The target is a DUF6415 family natural product biosynthesis protein from Streptomyces. The site is a mostly helical surface where many acidic side chains lie among aromatic and aliphatic ones, and the binder is a 121-residue nanobody. Nothing here has been assayed: all structures and effects on binding are model predictions.

Target sequence: MTTAPGTVPRWVPKHDAAALADILAKAKAWQPLVIAGIFEDLDLALESPQPPPVEDLTALIGRLREHFRRLRDIAVSDPKFPPSDELEAVIKQGTPLYEAETPAGYRSALGLARRLAYAVHDLLDELITTLQDTE

Starting nanobody: QVQLQESGGGVVGPGGSLRLACAFSGRTLILIGIAWFRQTPGEERDFVAAIRLATGRTSYGDFVEGRFTITRDNAKNTVNLQMNFLKPEDTADYYCAAKNYRSIGGEYDYWGQGTQVTVSS

Co-folded model of the target and the binder:
Amino acid sequence: MTTAPGTVPRWVPKHDAAALADILAKAKAWQPLVIAGIFEDLDLALESPQPPPVEDLTALIGRLREHFRRLRDIAVSDPKFPPSDELEAVIKQGTPLYEAETPAGYRSALGLARRLAYAVHDLLDELITTLQDTE
Amino acid sequence: QVQLQESGGGVVGPGGSLRLACAFSGRTLILIGIAWFRQTPGEERDFVAAIRLATGRTSYGDFVEGRFTITRDNAKNTVNLQMNFLKPEDTADYYCAAKNYRSIGGEYDYWGQGTQVTVSS
């Protein structure tokens, strides 16, 4: 019997190339549209010396929540490839802001929008940094 | 649009301590974080420490080895670097830098002029 032992597994790295390529493709596939929209909303929350009127502020908070959700979903999209400790910490810090009810008062709602904007930036920054480290 | 000014540099003996401050002003809402870098003549800048202004989350360069602590005072628009157990190799110009919300990765958009730290007997 001279059957070759062709079923012996090769060493399997912690993150195979197919899993890493899939993460990059998901991030890159909607990065241009999502990134442009994220920065437009960060500009509205942080750049303008005149804060948005109340009707625009409610919509901005909703969009910032959606940006956070989408980035979080990318970060946790594959249970075989869990987020780093740094990425988990950023998600944890932003989650109470994502879950908070929009306050009725204008100044409180503006404060929430700005804190959401920082949380969205931090999540985007850490997610992109993670992807750059795997190149 | 954002201005940074370092202070607190000086001369200290080995094992000594110094506290650096970075005061920032202007359009501070656009700032995500403050970092300290150091540089000796003819060498590249070394990352020392960073702090995110909204959360207080910190990071440190490997050579710090627990000797330095970065803190924020958002009411005063300052970030401080407490440096303990200083060694001669810590001698450098120390720069604070600020990161804009549009910067992703390791980019820093605003830089101070530096403050000299000298560790010698």
């Amino acid at each position: 019997m001279t059957t070759a032992p062709g079923t012996v597994p090769r060493w399997v790295p912690k993150h195979d190339a197919a899993a890493l390529a899939d993460i990059l493709a998901k991030a890159k596939a909607w990065q241009p549209l999502v990134i442009a929209g994220i920065f437009e909303d960060l500009d509205l929350a942080l750049e303008s010396p005149q804060p948005p009127p109340v009707e625009d502020l409610t919509a901005l908070i909703g969009r910032l929540r959606e940006h956070f959700r989408r980035l979080r979903d990318i970060a946790v999209s594959d249970p075989k490839f869990p987020p780093s400790d740094e990425l988990e910490a950023v998600i944890k810090q932003g989650t109470p802001l994502y879950e908070a009810e929009t306050p009725a008062g204008y100044r409180s709602a503006l404060g929430l929008a700005r804190r959401l904007a920082y949380a969205v930036h931090d999540l985007l920054d850490e997610l992109i940094t993670t992807l750059q480290d795997t190149e | 649009q954002v201005q940074l000014q370092e202070s607190g540099g000086g001369v200290v003996g080995p094992g000594g301590s110094l506290r650096l401050a970075c005061a920032f002003s202007g359009r501070t809402l656009i700032l995500i974080g403050i970092a300290w870098f150091r540089q000796t003549p003819g060498e590249e800048r070394d990352f020392v420490a960073a702090i995110r202004l909204a959360t207080g989350r910190t990071s440190y360069g490997d050579f710090v080895e627990g000797r330095f602590t970065i803190t924020r005072d958002n009411a005063k628009n300052t970030v401080n670097l407490q440096m303990n157990f200083l060694k001669p190799e810590d001698t450098a110009d120390y720069y604070c830098a600020a990161k804009n919300y549009r910067s992703i990765g390791g980019e820093y958009d605003y830089w101070g002029q530096g403050t000299q730290v000298t560790v010698s007997s």

Numbering is sequential along each chain and follows no antibody scheme. Each trial mutates the parent, meaning the best design so far.

## Trial 1: I30M and R102L

The I30M/R102L variant's predicted binding falls far below the parent's. In the parent, CDR1 Ile30 rests against target Glu47, while CDR3 Arg102 lies on target Phe39 and forms a salt bridge with target Asp43. The variant cannot be placed reliably. Leucine cannot replace the charge pair, a plausible cause, but the longer methionine could also contribute.

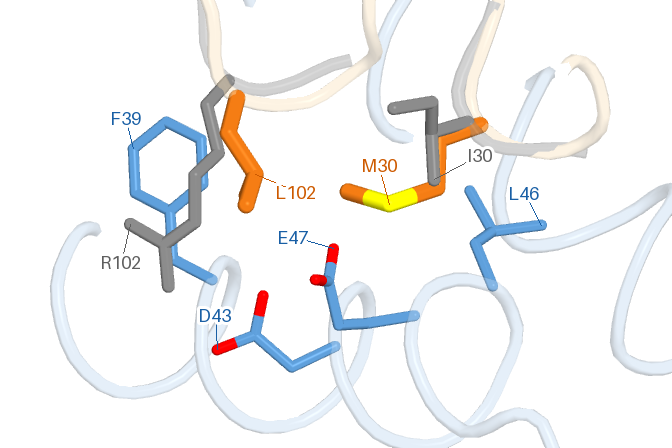
R102L and I30M overlaid on the parent's pose near target Phe39, Asp43 and Glu47, with old side chains gray, new ones orange and target residues blue. Each close-up shows one of several predicted models, with close polar atoms joined by dashes; some don't hold up in repeat predictions, and the text doesn't count them.

## Trial 2: L29S

With L29S in place, the binder is predicted to do much worse than the parent. Leu29 in CDR1 leans on target Arg114, and its backbone hydrogen-bonds to target Tyr118. Serine could in principle keep that bond, yet no dependable pose emerges, suggesting that nonpolar bulk helps seat this loop.

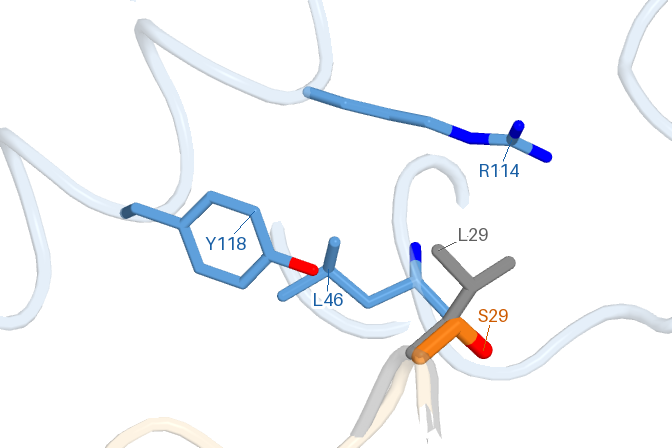
L29S overlaid on the parent's pose, beside target Leu46, Arg114 and Tyr118.

## Trial 3: T55G, K99L and N100Y

For T55G, K99L and N100Y together, the computed effect is strongly unfavorable. The parent's Thr55 in CDR2 touches target Gln93; in CDR3, Lys99 pairs with target Asp125 and Asn100 grazes target His121. The mutations remove a side chain, cancel a salt bridge and add a bulky ring. Any of these could explain why the variant finds no convincing position.

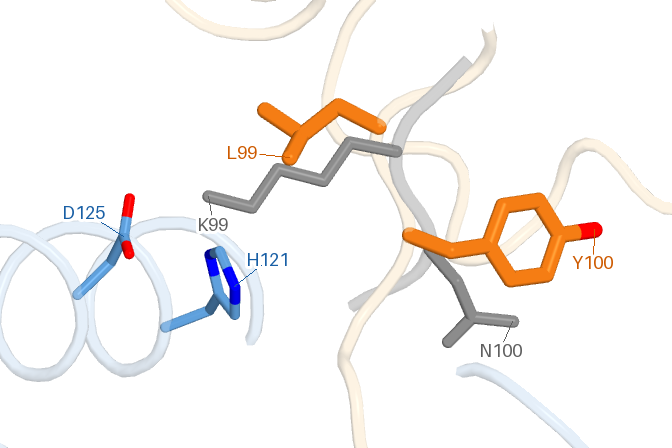
K99L and N100Y superimposed on the parent's pose, with target His121 and Asp125.

## Trial 4: I30T

I30T is a predicted gain for binding and is carried forward. The binder's Thr30 sits against target Glu47, as isoleucine does. A smaller, polar side chain may be a better neighbor for a carboxylate, but the contacts do not explain the gain. Indeed, as the pose shifts, target Glu47 loses its packing with binder Arg27 and its hydrogen bond with binder Tyr101.

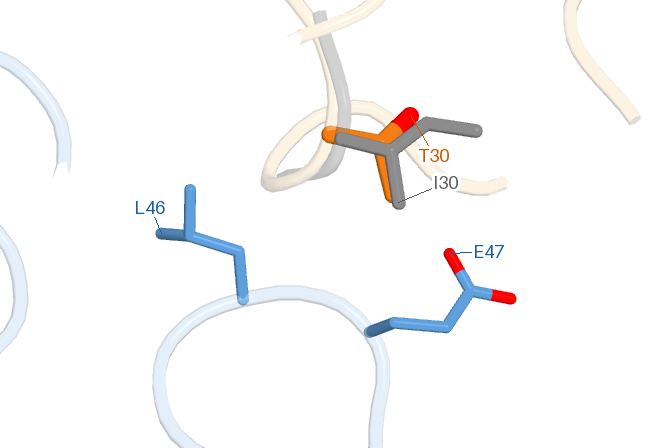
I30T beside target Leu46 and Glu47.

## Trial 5: T55D, G105I and Y108M

The modelled effect of T55D, G105I and Y108M on binding is severely detrimental. In the parent, Thr55 meets target Gln93, the backbone of CDR3 Gly105 hydrogen-bonds to target Asp125, and Tyr108 has no lasting partner on the target. The variant's placement is uncertain. Isoleucine may crowd the close backbone approach, or the new aspartate may be repelled by the acidic surface.

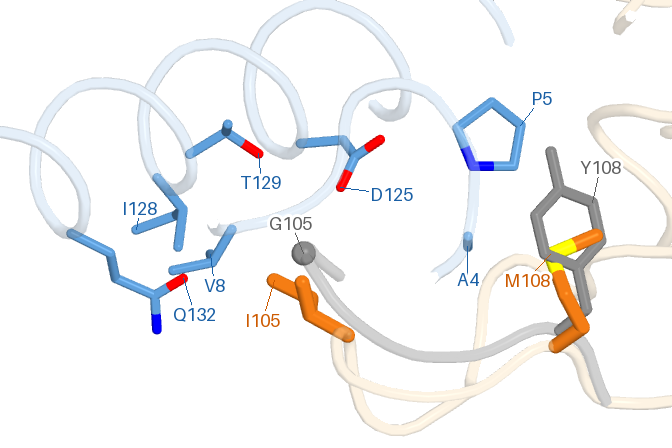
G105I and Y108M overlaid on the parent's pose, with target residues including Asp125, Ile128, Thr129 and Gln132.

## Trial 6: A54G, G105K and G106L

The binder with A54G, G105K and G106L is expected to bind far less avidly than the parent. It gives up the CDR2 Ala54 methyl group, which lies against target Tyr118, and replaces both Gly105, the partner of target Asp125, and Gly106, which makes no regular contact. No credible complex results. Glycine permits backbone angles that other residues resist, so CDR3 may lose its shape, although the mutations cannot be judged separately.

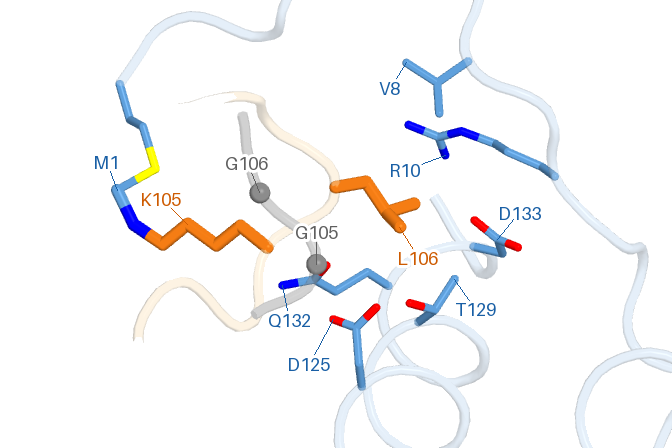
G105K and G106L with target residues including Asp125, Thr129 and Gln132.

## Trial 7: Y101Q and Y108K

In predicted binding, the Y101Q/Y108K variant greatly underperforms the parent. The parent's Tyr101 spreads across target Leu42, Asp43, Leu46 and Glu47, hydrogen-bonding to Asp43 and, through its backbone, to target His121. Glutamine offers polarity without a ring, and the variant has no well-defined pose. Since binder Tyr108 makes no steady contact, suspicion falls mainly on Y101Q.

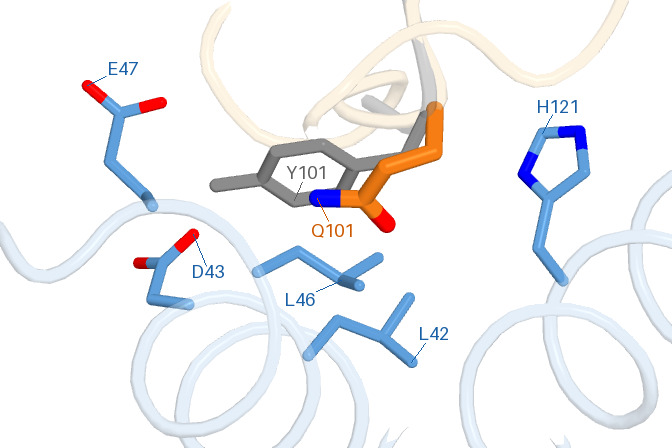
Y101Q laid onto the parent's pose among target Leu42, Asp43, Leu46, Glu47 and His121.

## Trial 8: Y101R

With Y101R alone, the binder is predicted to fall far short of the parent. Arginine looks like a natural partner for target Asp43 and Glu47, yet the model cannot settle on a complex. The likely reason is that target Leu42 and Leu46 also line this spot and favor a compact ring over a long, charged chain.

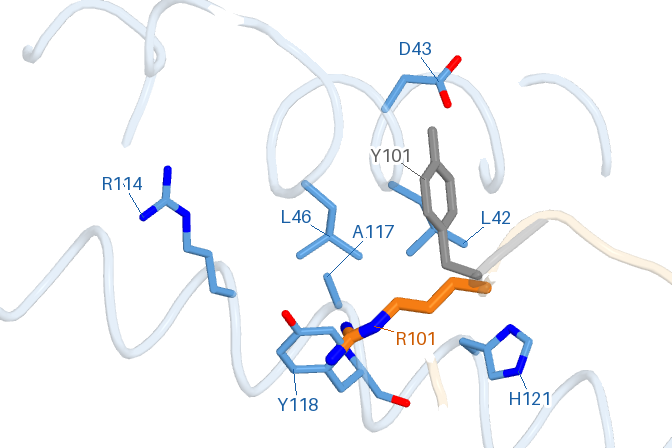
Y101R overlaid on the parent's pose, with target residues including Leu42, Asp43, Leu46 and Tyr118.

## Trial 9: R102Y

For R102Y, the computed effect on binding is heavily unfavorable. Tyrosine could plausibly take over the binder arginine's contact with target Phe39, but not its salt bridge to target Asp43, and the docking becomes unreliable. Together with the earlier leucine variant, this suggests that the positive charge matters here.

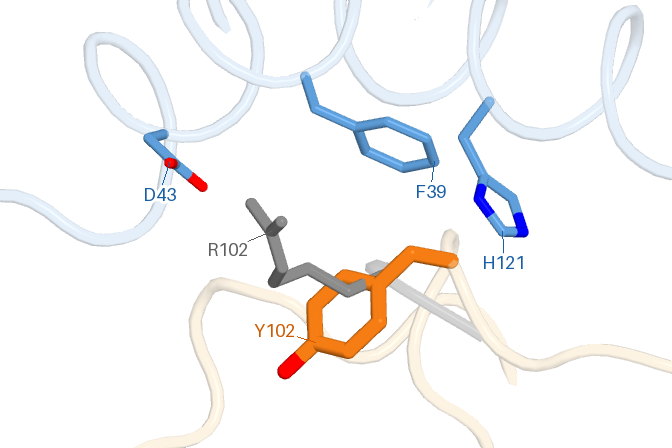
R102Y superimposed on the parent's pose, with target Phe39, Asp43 and His121.

## Trial 10: R57K

R57K is a predicted loss for binding. The parent's Arg57, in CDR2, lies against target Gln93, whereas lysine finds no consistent partner. The pose shifts, and binder Leu29 parts from target Arg114. Charge is conserved, so the cost may come from that rearrangement.

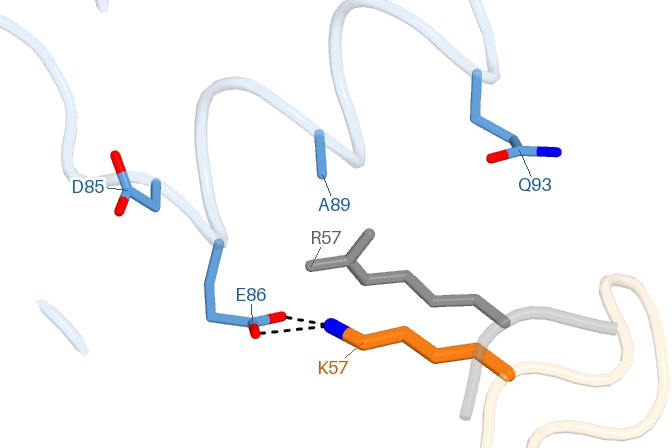
R57K near target Asp85, Glu86, Ala89 and Gln93.

## Trial 11: L29V, R52L and R57V

The predicted effect of L29V, R52L and R57V is highly detrimental. In the parent, Leu29 contacts target Arg114 and Tyr118, CDR2 Arg52 forms a salt bridge with target Asp122, and Arg57 touches target Gln93. The variant lacks a trustworthy pose. Removing two arginines opposite an acidic surface is a likely cause, though valine may also be too short at binder position 29.

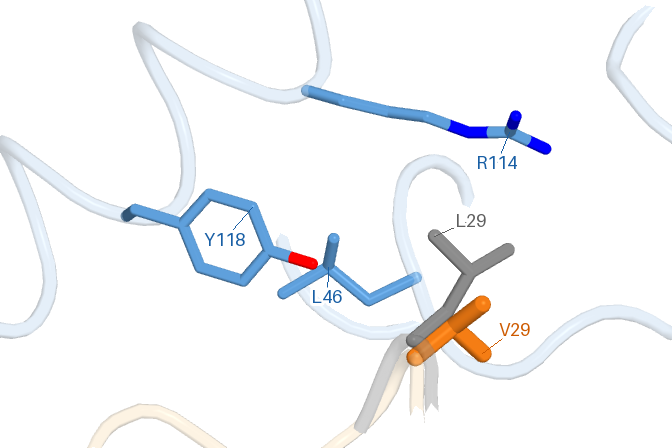
L29V laid onto the parent's pose, with target Leu46, Arg114 and Tyr118.

## Trial 12: L29I, G105S and E107D

The binder with L29I, G105S and E107D is expected to bind about as avidly as the parent, which is retained. Its Ile29 preserves the contacts with target Arg114 and Tyr118, consistent with a need for leucine-sized bulk. Ser105 keeps the backbone bond to target Asp125 and adds a hydrogen bond to target Gln132. Asp107 brushes target Lys14 and His15, whereas the parent's glutamate has no regular contact.

In the shifted pose, binder Arg52 and Ile104 both pick up target His121, but binder Arg102 leaves target Phe39. The gains and losses may simply cancel.

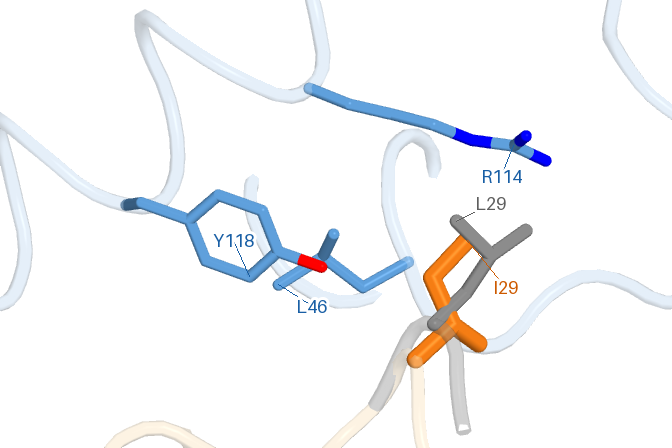
L29I beside target Leu46, Arg114 and Tyr118.

## Trial 13: S59K, Y101H and I104V

The S59K/Y101H/I104V variant outperforms the parent in predicted binding and replaces it. In CDR2, Lys59 forms a salt bridge with target Glu126, where serine has no steady partner. In CDR3, His101 keeps a ring against target Leu42 and Leu46 and hydrogen-bonds to target Glu47 as well as Asp43, though the backbone bond to target His121 is lost. Val104 holds isoleucine's contacts with target Leu124, Asp125 and Ile128, exchanging target Phe39 for Leu20 and His121.

The pose moves, bringing binder Leu29 onto target Leu46 and drawing binder Arg102 off target Phe39. The new charge pair and the polar ring are attractive explanations, but no mutation here is tested alone.

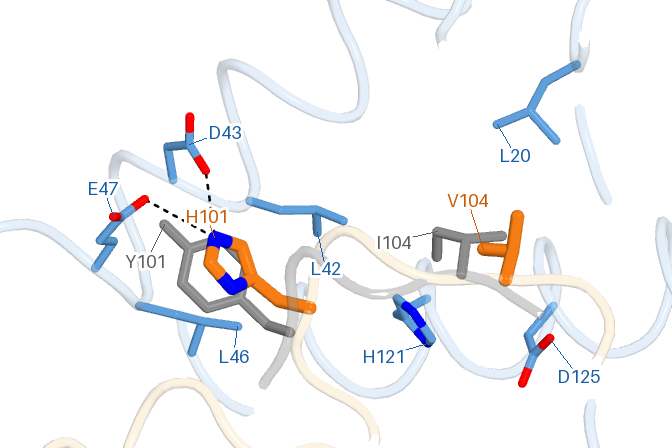
Y101H and I104V with target residues including Leu42, Asp43, Glu47, His121 and Asp125.

## Trial 14: I32V and D109S

With I32V and D109S in place, the binder is predicted to outperform the parent, and both mutations are kept. CDR1 Val32 touches target Tyr118 and His121 just as isoleucine does, and CDR3 position 109 makes no stable contact before or after.

The differences appear elsewhere. Binder Arg52 trades a hydrogen bond to target His121 for a salt bridge to target Glu126, and binder Arg102 returns to target Phe39. Binder Arg57 reaches target Ala89 while losing target Val90 and a salt bridge to target Asp122. A smaller side chain may let the loops settle, or shedding a negative charge may suit the acidic site.

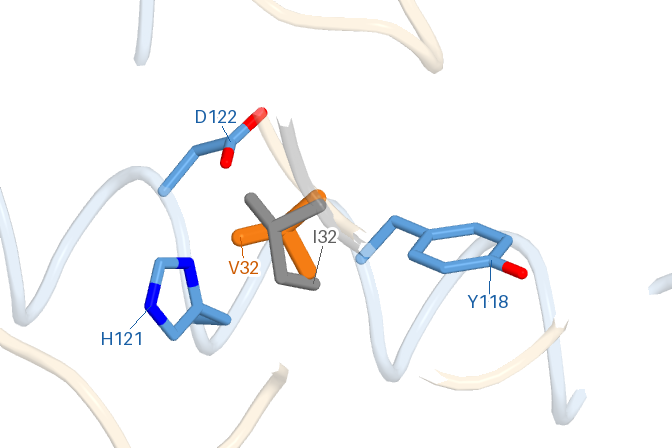
I32V with target Tyr118, His121 and Asp122.

## Trial 15: R57G and S103Q

For R57G with S103Q, the computed effect on binding is roughly neutral, so the parent stays. Glycine gives up the binder arginine's contacts with target Glu86 and Ala89, while CDR3 Gln103 keeps serine's backbone hydrogen bond to target His121. As the pose shifts, binder Arg52 gains target Val90 and binder Val104 gains target Ile128, perhaps in compensation. Arg57 thus looks dispensable in this setting, despite the cost of R57K in an earlier parent.

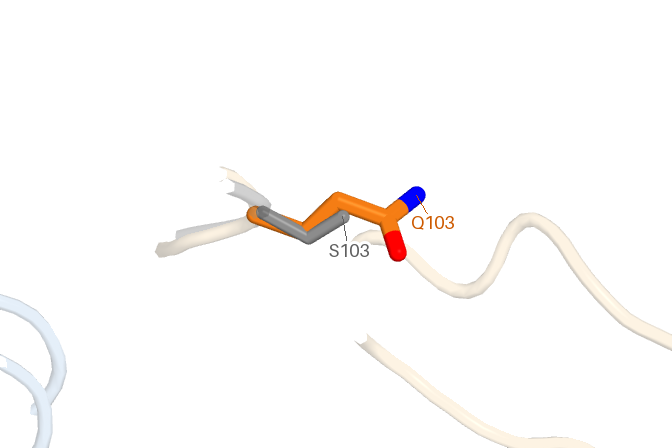
S103Q, with no target residue near enough to be drawn.

## What the target wants from a binder

The best design comes from trial 14 and carries I30T, I32V, S59K, Y101H, I104V and D109S. It is predicted to bind far better than the starting nanobody, with a confidently modelled interface.

Final nanobody: QVQLQESGGGVVGPGGSLRLACAFSGRTLTLVGIAWFRQTPGEERDFVAAIRLATGRTKYGDFVEGRFTITRDNAKNTVNLQMNFLKPEDTADYYCAAKNHRSVGGEYSYWGQGTQVTVSS

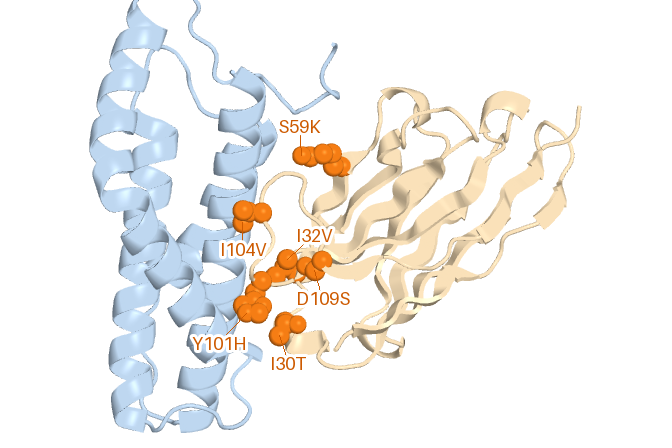
The whole final complex, with the target pale blue, the binder pale orange and side chains that differ from the start as orange spheres.

The predictions favor positive charges placed opposite particular carboxylates. Binder Arg52 pairs with target Asp122, Asp125 and Glu126, Lys59 with target Glu126, Lys99 with target Asp125, and Arg102 with target Asp43. At binder position 101, however, they favor a hydrogen-bonding ring, histidine or tyrosine, that covers target Leu42 and Leu46 while reaching the neighboring acids.

In CDR1, the preference is for leucine or isoleucine at 29 against target Arg114, and threonine at 30 beside target Glu47. Modest aliphatic side chains suit binder position 32, against target Tyr118 and His121, and position 104, against target Leu124. Glycine or serine at 105 lets the CDR3 backbone reach target Asp125.

The clearest things to avoid in the binder are serine at 29, arginine at 101 and an uncharged replacement for Arg102. Hydrophobic replacements for Arg52 or Lys99 and bulky residues at 105 also accompany large predicted losses, though that evidence comes only from combined mutations.